Biochemist: A phenylalanine sits among leucines, a tryptophan and charged side chains on the helical face of our target, an HTH arsR-type domain-containing protein.

The target is: MPANALDMTFKALADPTRRAILARLALGETSVQELAKPFAMSLPAVSQHLKVLETAGLVTRGRAAQWRPCRLEPKALKEATEWLDQYRQFWEQSFGKLDLYLKDIQAKETDT

Our starting 81-residue minibinder is: QKFSKSEISYGKKVTKKFRDLHRAASKDKEKFAELALEITDDDYELFEKAMKEIDEDEPPPFDLFSLYVWIYLIIYRALSQ

Predicted structure:
């Protein structure tokens, strides 16, 4: 996977509005008009966010309907998780270190 | 010592939550979704505070782990449609 595509994905995800848009689209495709309603945003403002998401490959627009529905594209998210999976062993080790640390502190408080 | 007795007990529960969640991510999508919905902002804050106390080598930022959890949850919801 090109590093540039991954960078675009993480930059697109760095915005809480865009994450909320993706969370809505995870529940099903919808029109731009319907998508804009819960955000209290103008259609141009929502469309601007959708362009960023579409450029990053996180959203696609349907071409079969006159409404051109917005749909979540999971491929880029899956690629992001594959990149993040390289930290899997590190996180597991960190959880283990934390567990031992907390047990050690608790034992010392009991003795005192 | 920077943690109260109640924070230590809570921290053990939070550590177990994150470990179980991480291990479920690729194995059991339903269990992953159930666990992910139980994680609060307070859980993330406590975990970050605790990791700063024990980290001799800087781990990946905790923000990456929370994003990792969020991404898996979004994919799970999309595939459940």
């Amino acid at each position: 996977m090109p590093a540039n595509a991954l960078d675009m994905t993480f930059k697109a995800l760095a915005d809480p509005t865009r994450r909320a848009i993706l969370a809505r689209l995870a529940l099903g495709e919808t029109s731009v008009q319907e998508l804009a309603k819960p955000f209290a945003m103008s259609l141009p403002a929502v469309s601007q966010h959708l362009k960023v998401l579409e450029t990053a490959g996180l959203v696609t627009r349907g071409r079969a309907a006159q409404w051109r529905p917005c749909r979540l594209e999971p491929k880029a998210l899956k690629e992001a998780t594959e990149w993040l999976d390289q930290y899997r062993q590190f996180w597991e080790q960190s959880f283990g270190k934390l567990d031992l640390y907390l047990k050690d502190i608790q034992a010392k408080e009991t003795d005192t | 010592q920077k943690f109260s007795k109640s924070e230590i007990s809570y921290g053990k529960k939070v550590t177990k939550k994150f470990r179980d969640l991480h291990r479920a991510a690729s194995k059991d999508k339903e269990k992953f979704a159930e666990l992910a919905l139980e994680i609060t902002d307070d859980d993330y804050e406590l975990f970050e505070k605790a990791m700063k106390e024990i980290d001799e080598d800087e781990p990946p930022p905790f923000d990456l782990f929370s994003l990792y959890v969020w991404i898996y949850l979004i994919i799970y919801r999309a595939l459940s449609q």

How do they meet?

Structural biologist: All structures and binding effects here are predicted from modelled interfaces, not measured. That phenylalanine, target F95, touches binder helices 1, 3 and 4. Helices 1 and 3 follow the target helix that carries it, while helix 4 reaches across to target L13, A23 and L77.

Biochemist: What does K12→R/A78→F do?

Structural biologist: It is predicted to bind more tightly and becomes the parent, the design that further swaps build on. In helix 1, arginine keeps lysine's hydrogen bond to target Q106 and adds a salt bridge to D99. In helix 4, alanine touches only target A26, whereas the ring also reaches L72 and P74. Charge pairing and nonpolar burial could both contribute.

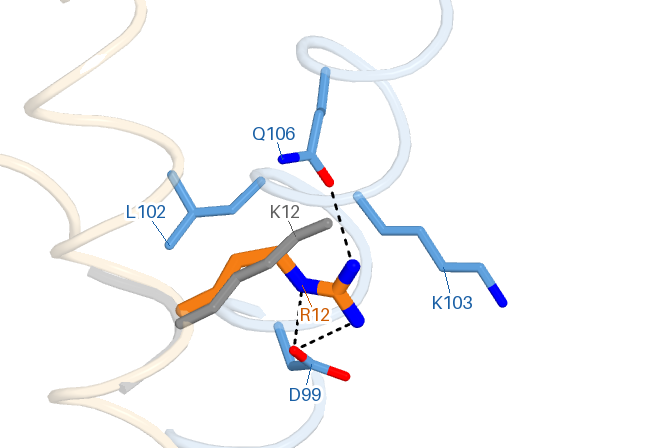
K12→R beside target D99, L102, K103 and Q106, with the old side chain gray, the new one orange and target residues blue. Only one of the repeated predictions is pictured each time, with dashes for its possible hydrogen bonds; a bond that most other predictions lack is treated as absent in the text.

Biochemist: And I54→F, in helix 3?

Structural biologist: Computed binding goes down. Isoleucine rests against target K97, L98 and Y101, and phenylalanine loses L98. The flat ring probably fits this spot less well than a branched chain.

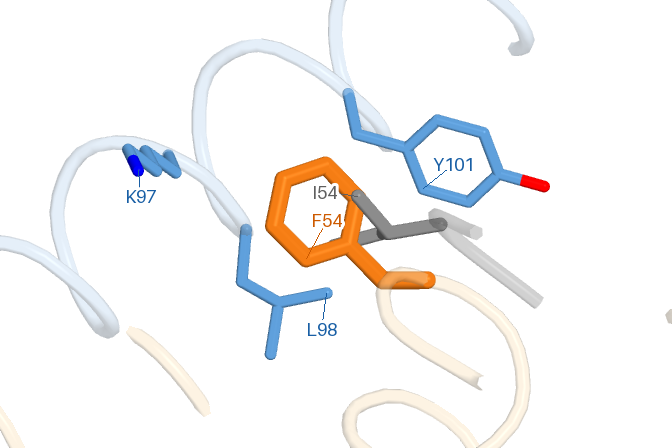
I54→F with target K97, L98 and Y101.

Biochemist: How about F3→Y/F18→H/F65→Q/R77→Q?

Structural biologist: That is computed to be very unfavorable, and no reliable pose emerges. In the parent, binder F3 touches target Y101, binder R77 meets target A26 and L27, and binder F18 and F65 both lean on target F95. Making those two rings polar may be the trouble, but no swap is isolated.

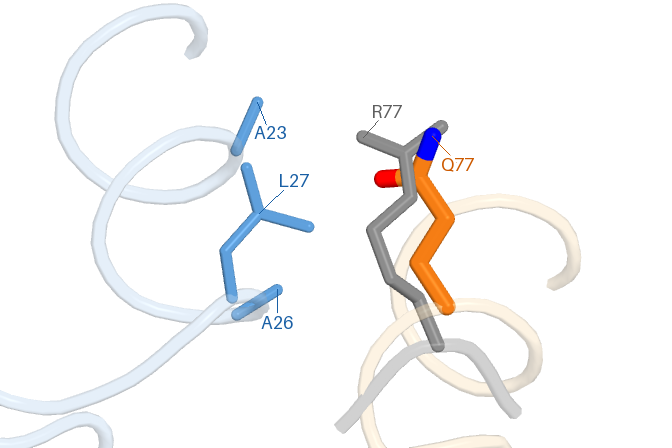
R77→Q near target A23, A26 and L27.

Biochemist: What about A50→N alone?

Structural biologist: It is predicted to be harmful. Both side chains touch target L98 from helix 3, so the contacts don't explain it. Perhaps the amide gives up water without finding a polar partner.

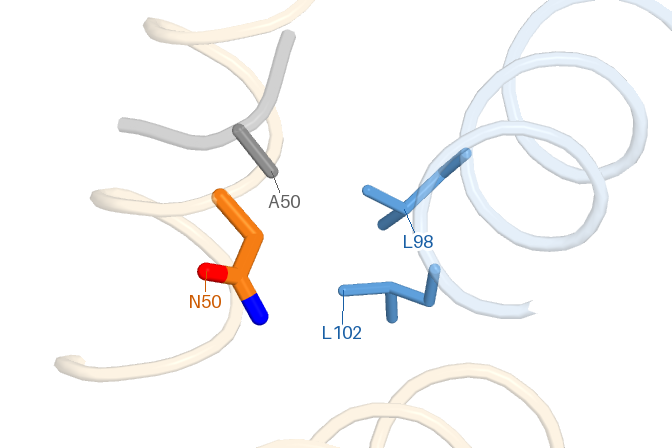
A50→N beside target L98 and L102.

Biochemist: How does F3→D/K5→R/R19→I/E53→S fare?

Structural biologist: This design is predicted to bind more weakly. Binder positions 3 and 53 let go of target Y101, although the new R5 hydrogen-bonds to target E109. Binder I19 still touches target F95 but cannot keep arginine's salt bridge to E92, and binder R23 loses its bridge too. The losses may add up.

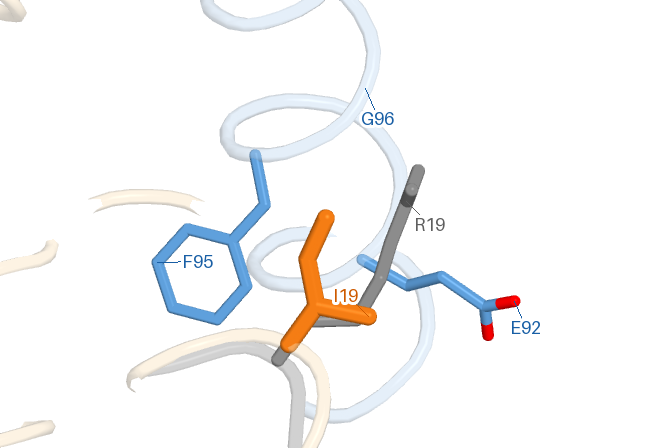
R19→I with target E92, F95 and G96.

Biochemist: What comes of I8→V/T15→V/L67→N/I74→M?

Structural biologist: Computed binding goes down sharply, and the binder can't be placed with any certainty. In the parent's helix 1, I8 meets target L102, I105 and Q106, and binder T15 meets target F95, L98 and D99. In helix 4, binder L67 rests on target F10 and L13, and binder I74 on target A23 and L77. An amide in the nonpolar surroundings of position 67 is a plausible culprit, but any of the four could contribute.

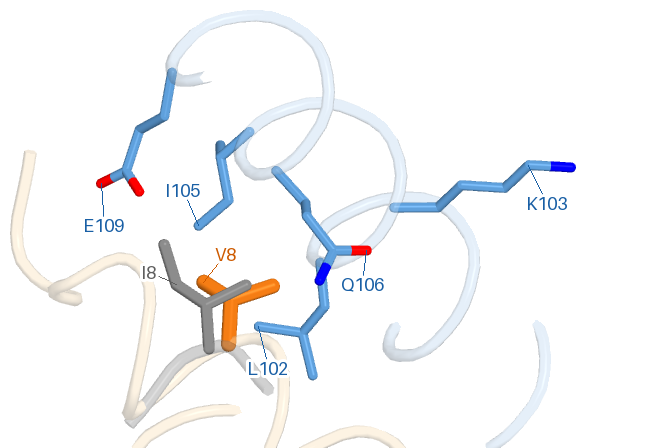
I8→V near target L102, K103, I105, Q106 and E109, with the variant laid onto the parent's pose.

Biochemist: And R12→W?

Structural biologist: The swap is computed to be unfavorable. Tryptophan keeps the contacts with target L102, K103 and Q106, but merely lies against D99. Binder R19 switches its salt bridge from target E92 to D99. I infer that charge serves position 12 better than bulk.

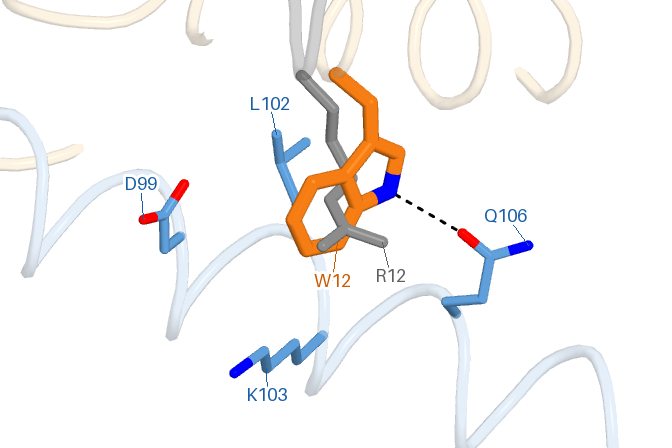
R12→W among target D99, L102, K103 and Q106.

Biochemist: What happens with I8→L/R12→M/A50→L/I74→E?

Structural biologist: Computed binding drops. Binder L8 keeps target I105 but loses L102 and Q106, and methionine gives up the bridge to target D99. Binder L50 still meets target L98, while binder E74 brings charge to a nonpolar patch and loses target L77. The blame can't be divided.

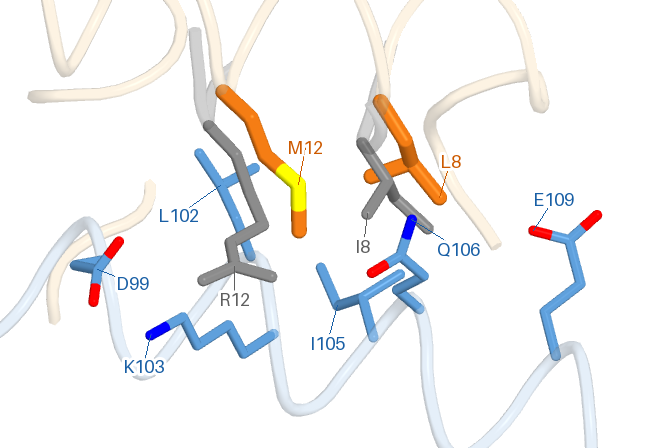
I8→L/R12→M beside target D99, L102, K103, I105, Q106 and E109.

Biochemist: And H22→D/S26→K/A50→L/P61→N?

Structural biologist: Computed binding goes up, making this the parent. In helix 1, aspartate trades histidine's hydrogen bond to target E92 for a salt bridge with R88, despite the like charge of E92 nearby. Serine only grazes target R88, whereas lysine pairs with D85. Binder L50 reaches target L102 as well as L98, and binder N61, in a loop, brushes target W91. Complementary charges are a plausible cause, though not an isolated one.

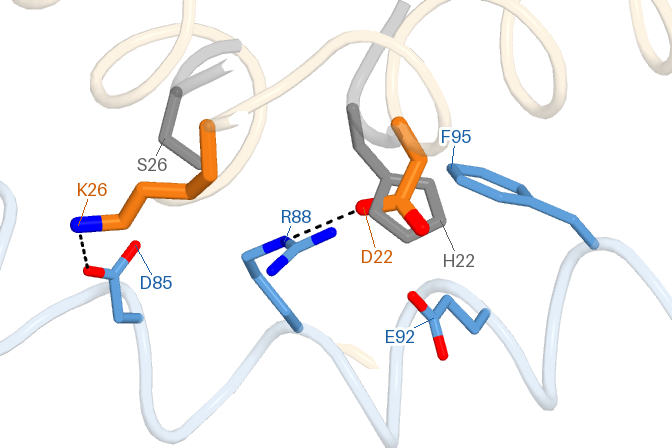
H22→D/S26→K facing target D85, R88, E92 and F95.

Biochemist: What does E53→H do?

Structural biologist: It is predicted to be helpful and is carried forward. Glutamate hardly reaches target Y101 from helix 3, while histidine lies against it and hydrogen-bonds to it. A small polar ring seems to suit tyrosine's mix of ring and hydroxyl.

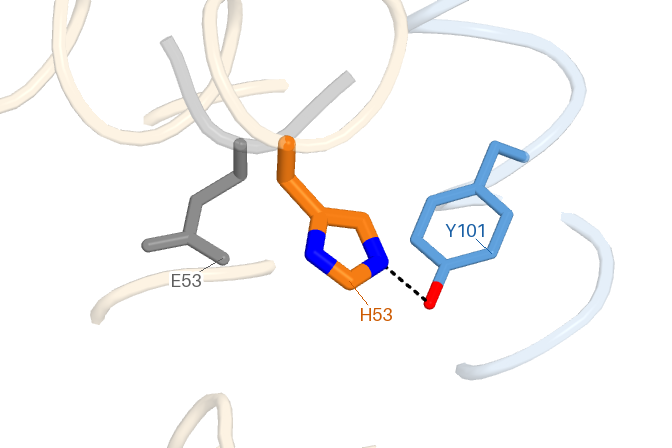
E53→H beside target Y101.

Biochemist: How about T15→L/Y72→T?

Structural biologist: The pair is computed to be favorable, and both join the parent. In helix 1, leucine gives up threonine's hydrogen bond to target D99 but adds L98 to its contacts with F95 and D99. In helix 4, threonine loses tyrosine's hydrogen bond to target D85 and only skims T81. Better burial at position 15 may outweigh that, but the effects aren't separated.

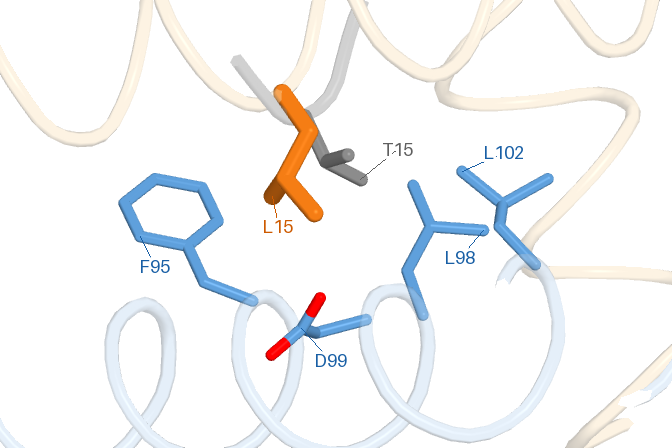
T15→L with target F95, L98, D99 and L102.

Biochemist: And L67→I/I75→L, both in helix 4?

Structural biologist: That design is predicted to bind more weakly. Binder I67 keeps target F10 but loses L84, while binder L75 adds target P74 to L77 and K78. Branching nearer the backbone may leave position 67 poorly shaped to span its partners.

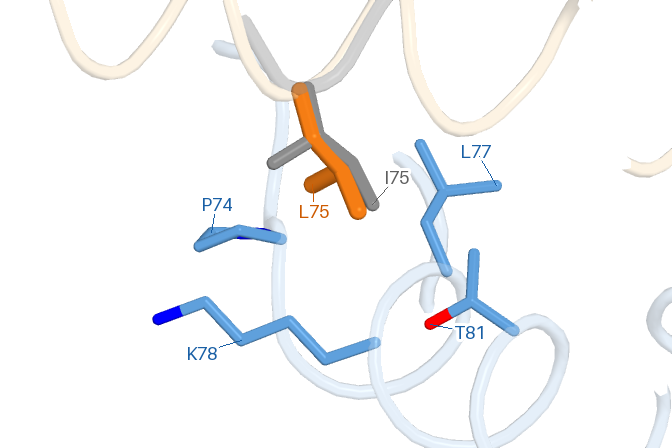
I75→L near target P74, L77, K78 and T81.

Biochemist: What about Y68→F/I75→L?

Structural biologist: It is predicted to be harmless but no gain, so the parent stays. Without the hydroxyl, binder position 68 loses its hydrogen bond to target R88 and its contact with T81, keeping L84 and W91. Binder L75 again adds target P74. This points toward L67→I as the previous design's problem, though the two swaps here could be cancelling.

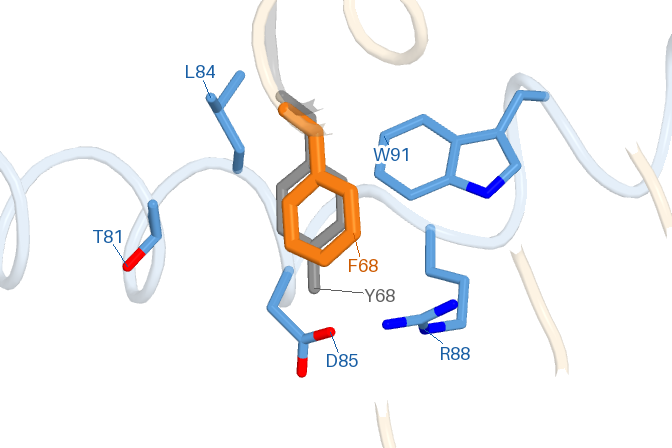
Y68→F among target T81, L84, D85, R88 and W91.

Biochemist: How does M51→F fare?

Structural biologist: Computed binding falls. From helix 3, the ring keeps methionine's contacts with target S94 and L98 and adds F95, while elsewhere binder K5 loses its bridge to target E109. The local contacts don't explain the result; a flexible chain may simply fit better.

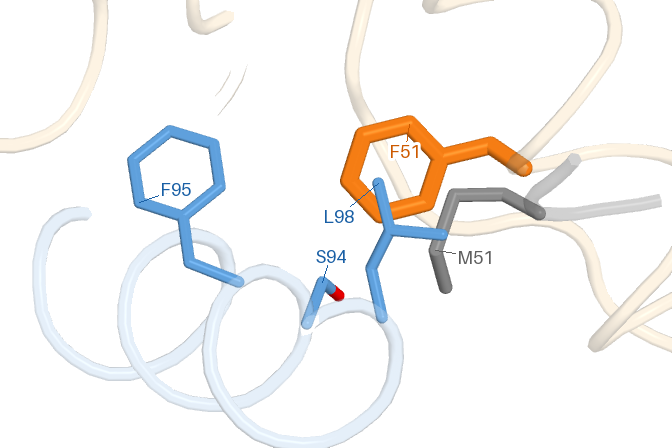
M51→F beside target S94, F95 and L98.

Biochemist: And F18→M/Y68→F?

Structural biologist: Together they are predicted to be harmful. Methionine still touches target F95, but without ring-to-ring contact, and binder F68 again lacks the hydrogen bond to target R88. Since Y68→F is tolerated alongside I75→L, I suspect position 18, without proof.

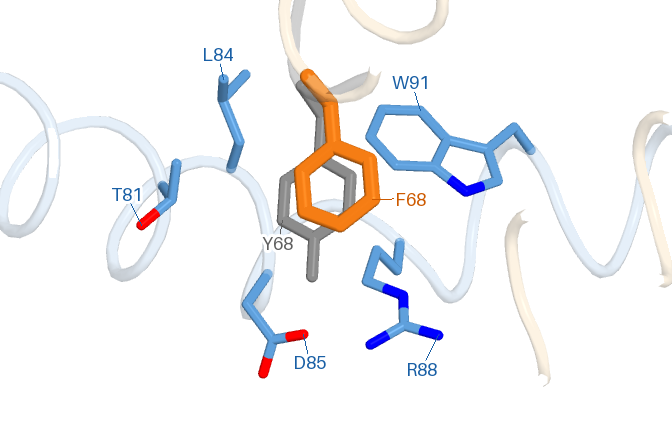
Y68→F with target T81, L84, D85, R88 and W91.

Biochemist: What about E58→A, in a loop?

Structural biologist: It is computed to be unfavorable. Glutamate only grazes target K97, and alanine only grazes target F90 and S94. Such faint contacts explain little, though a longer-range attraction to the lysine may be lost.

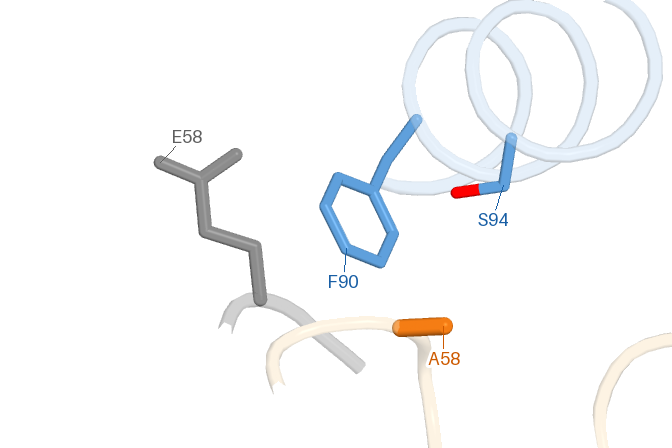
E58→A near target F90 and S94, with the old binder laid onto the new pose.

Biochemist: Which design is best overall?

Structural biologist: The one carrying K12→R/T15→L/H22→D/S26→K/A50→L/E53→H/P61→N/Y72→T/A78→F. It is predicted to bind far more tightly than the start, with a confidently modelled interface.

Its sequence is: QKFSKSEISYGRKVLKKFRDLDRAAKKDKEKFAELALEITDDDYELFEKLMKHIDEDEPPNFDLFSLYVWITLIIYRFLSQ

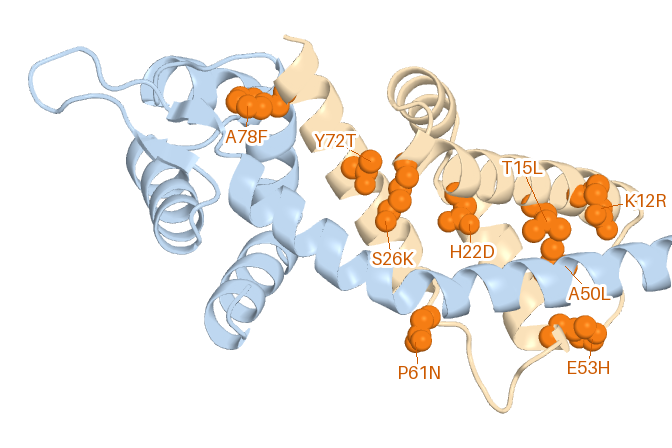
The whole final complex, with the target pale blue, the binder pale orange and side chains that differ from the start as orange spheres.

Biochemist: So what does this target want from a binder?

Structural biologist: The predictions favor a nonpolar core over target W91, F95 and L98, with rings at binder 18, 47 and 65, leucines at 15 and 50, methionine at 51 and isoleucine at 54. Helix 4 extends that surface through binder L67, Y68, W70, I71, I74, I75 and F78. Around it, they favor matched polar partners: binder R12 and R19 for target D99, binder D22 for target R88, binder K26 for target D85, and binder H53 for target Y101. Many of these preferences rest on grouped swaps or on contacts alone.

Single swaps argue against phenylalanine at binder 51 or 54, tryptophan at 12, asparagine at 50 and alanine at 58. Grouped swaps also warn against polar replacements at binder 18, 65, 67 and 74.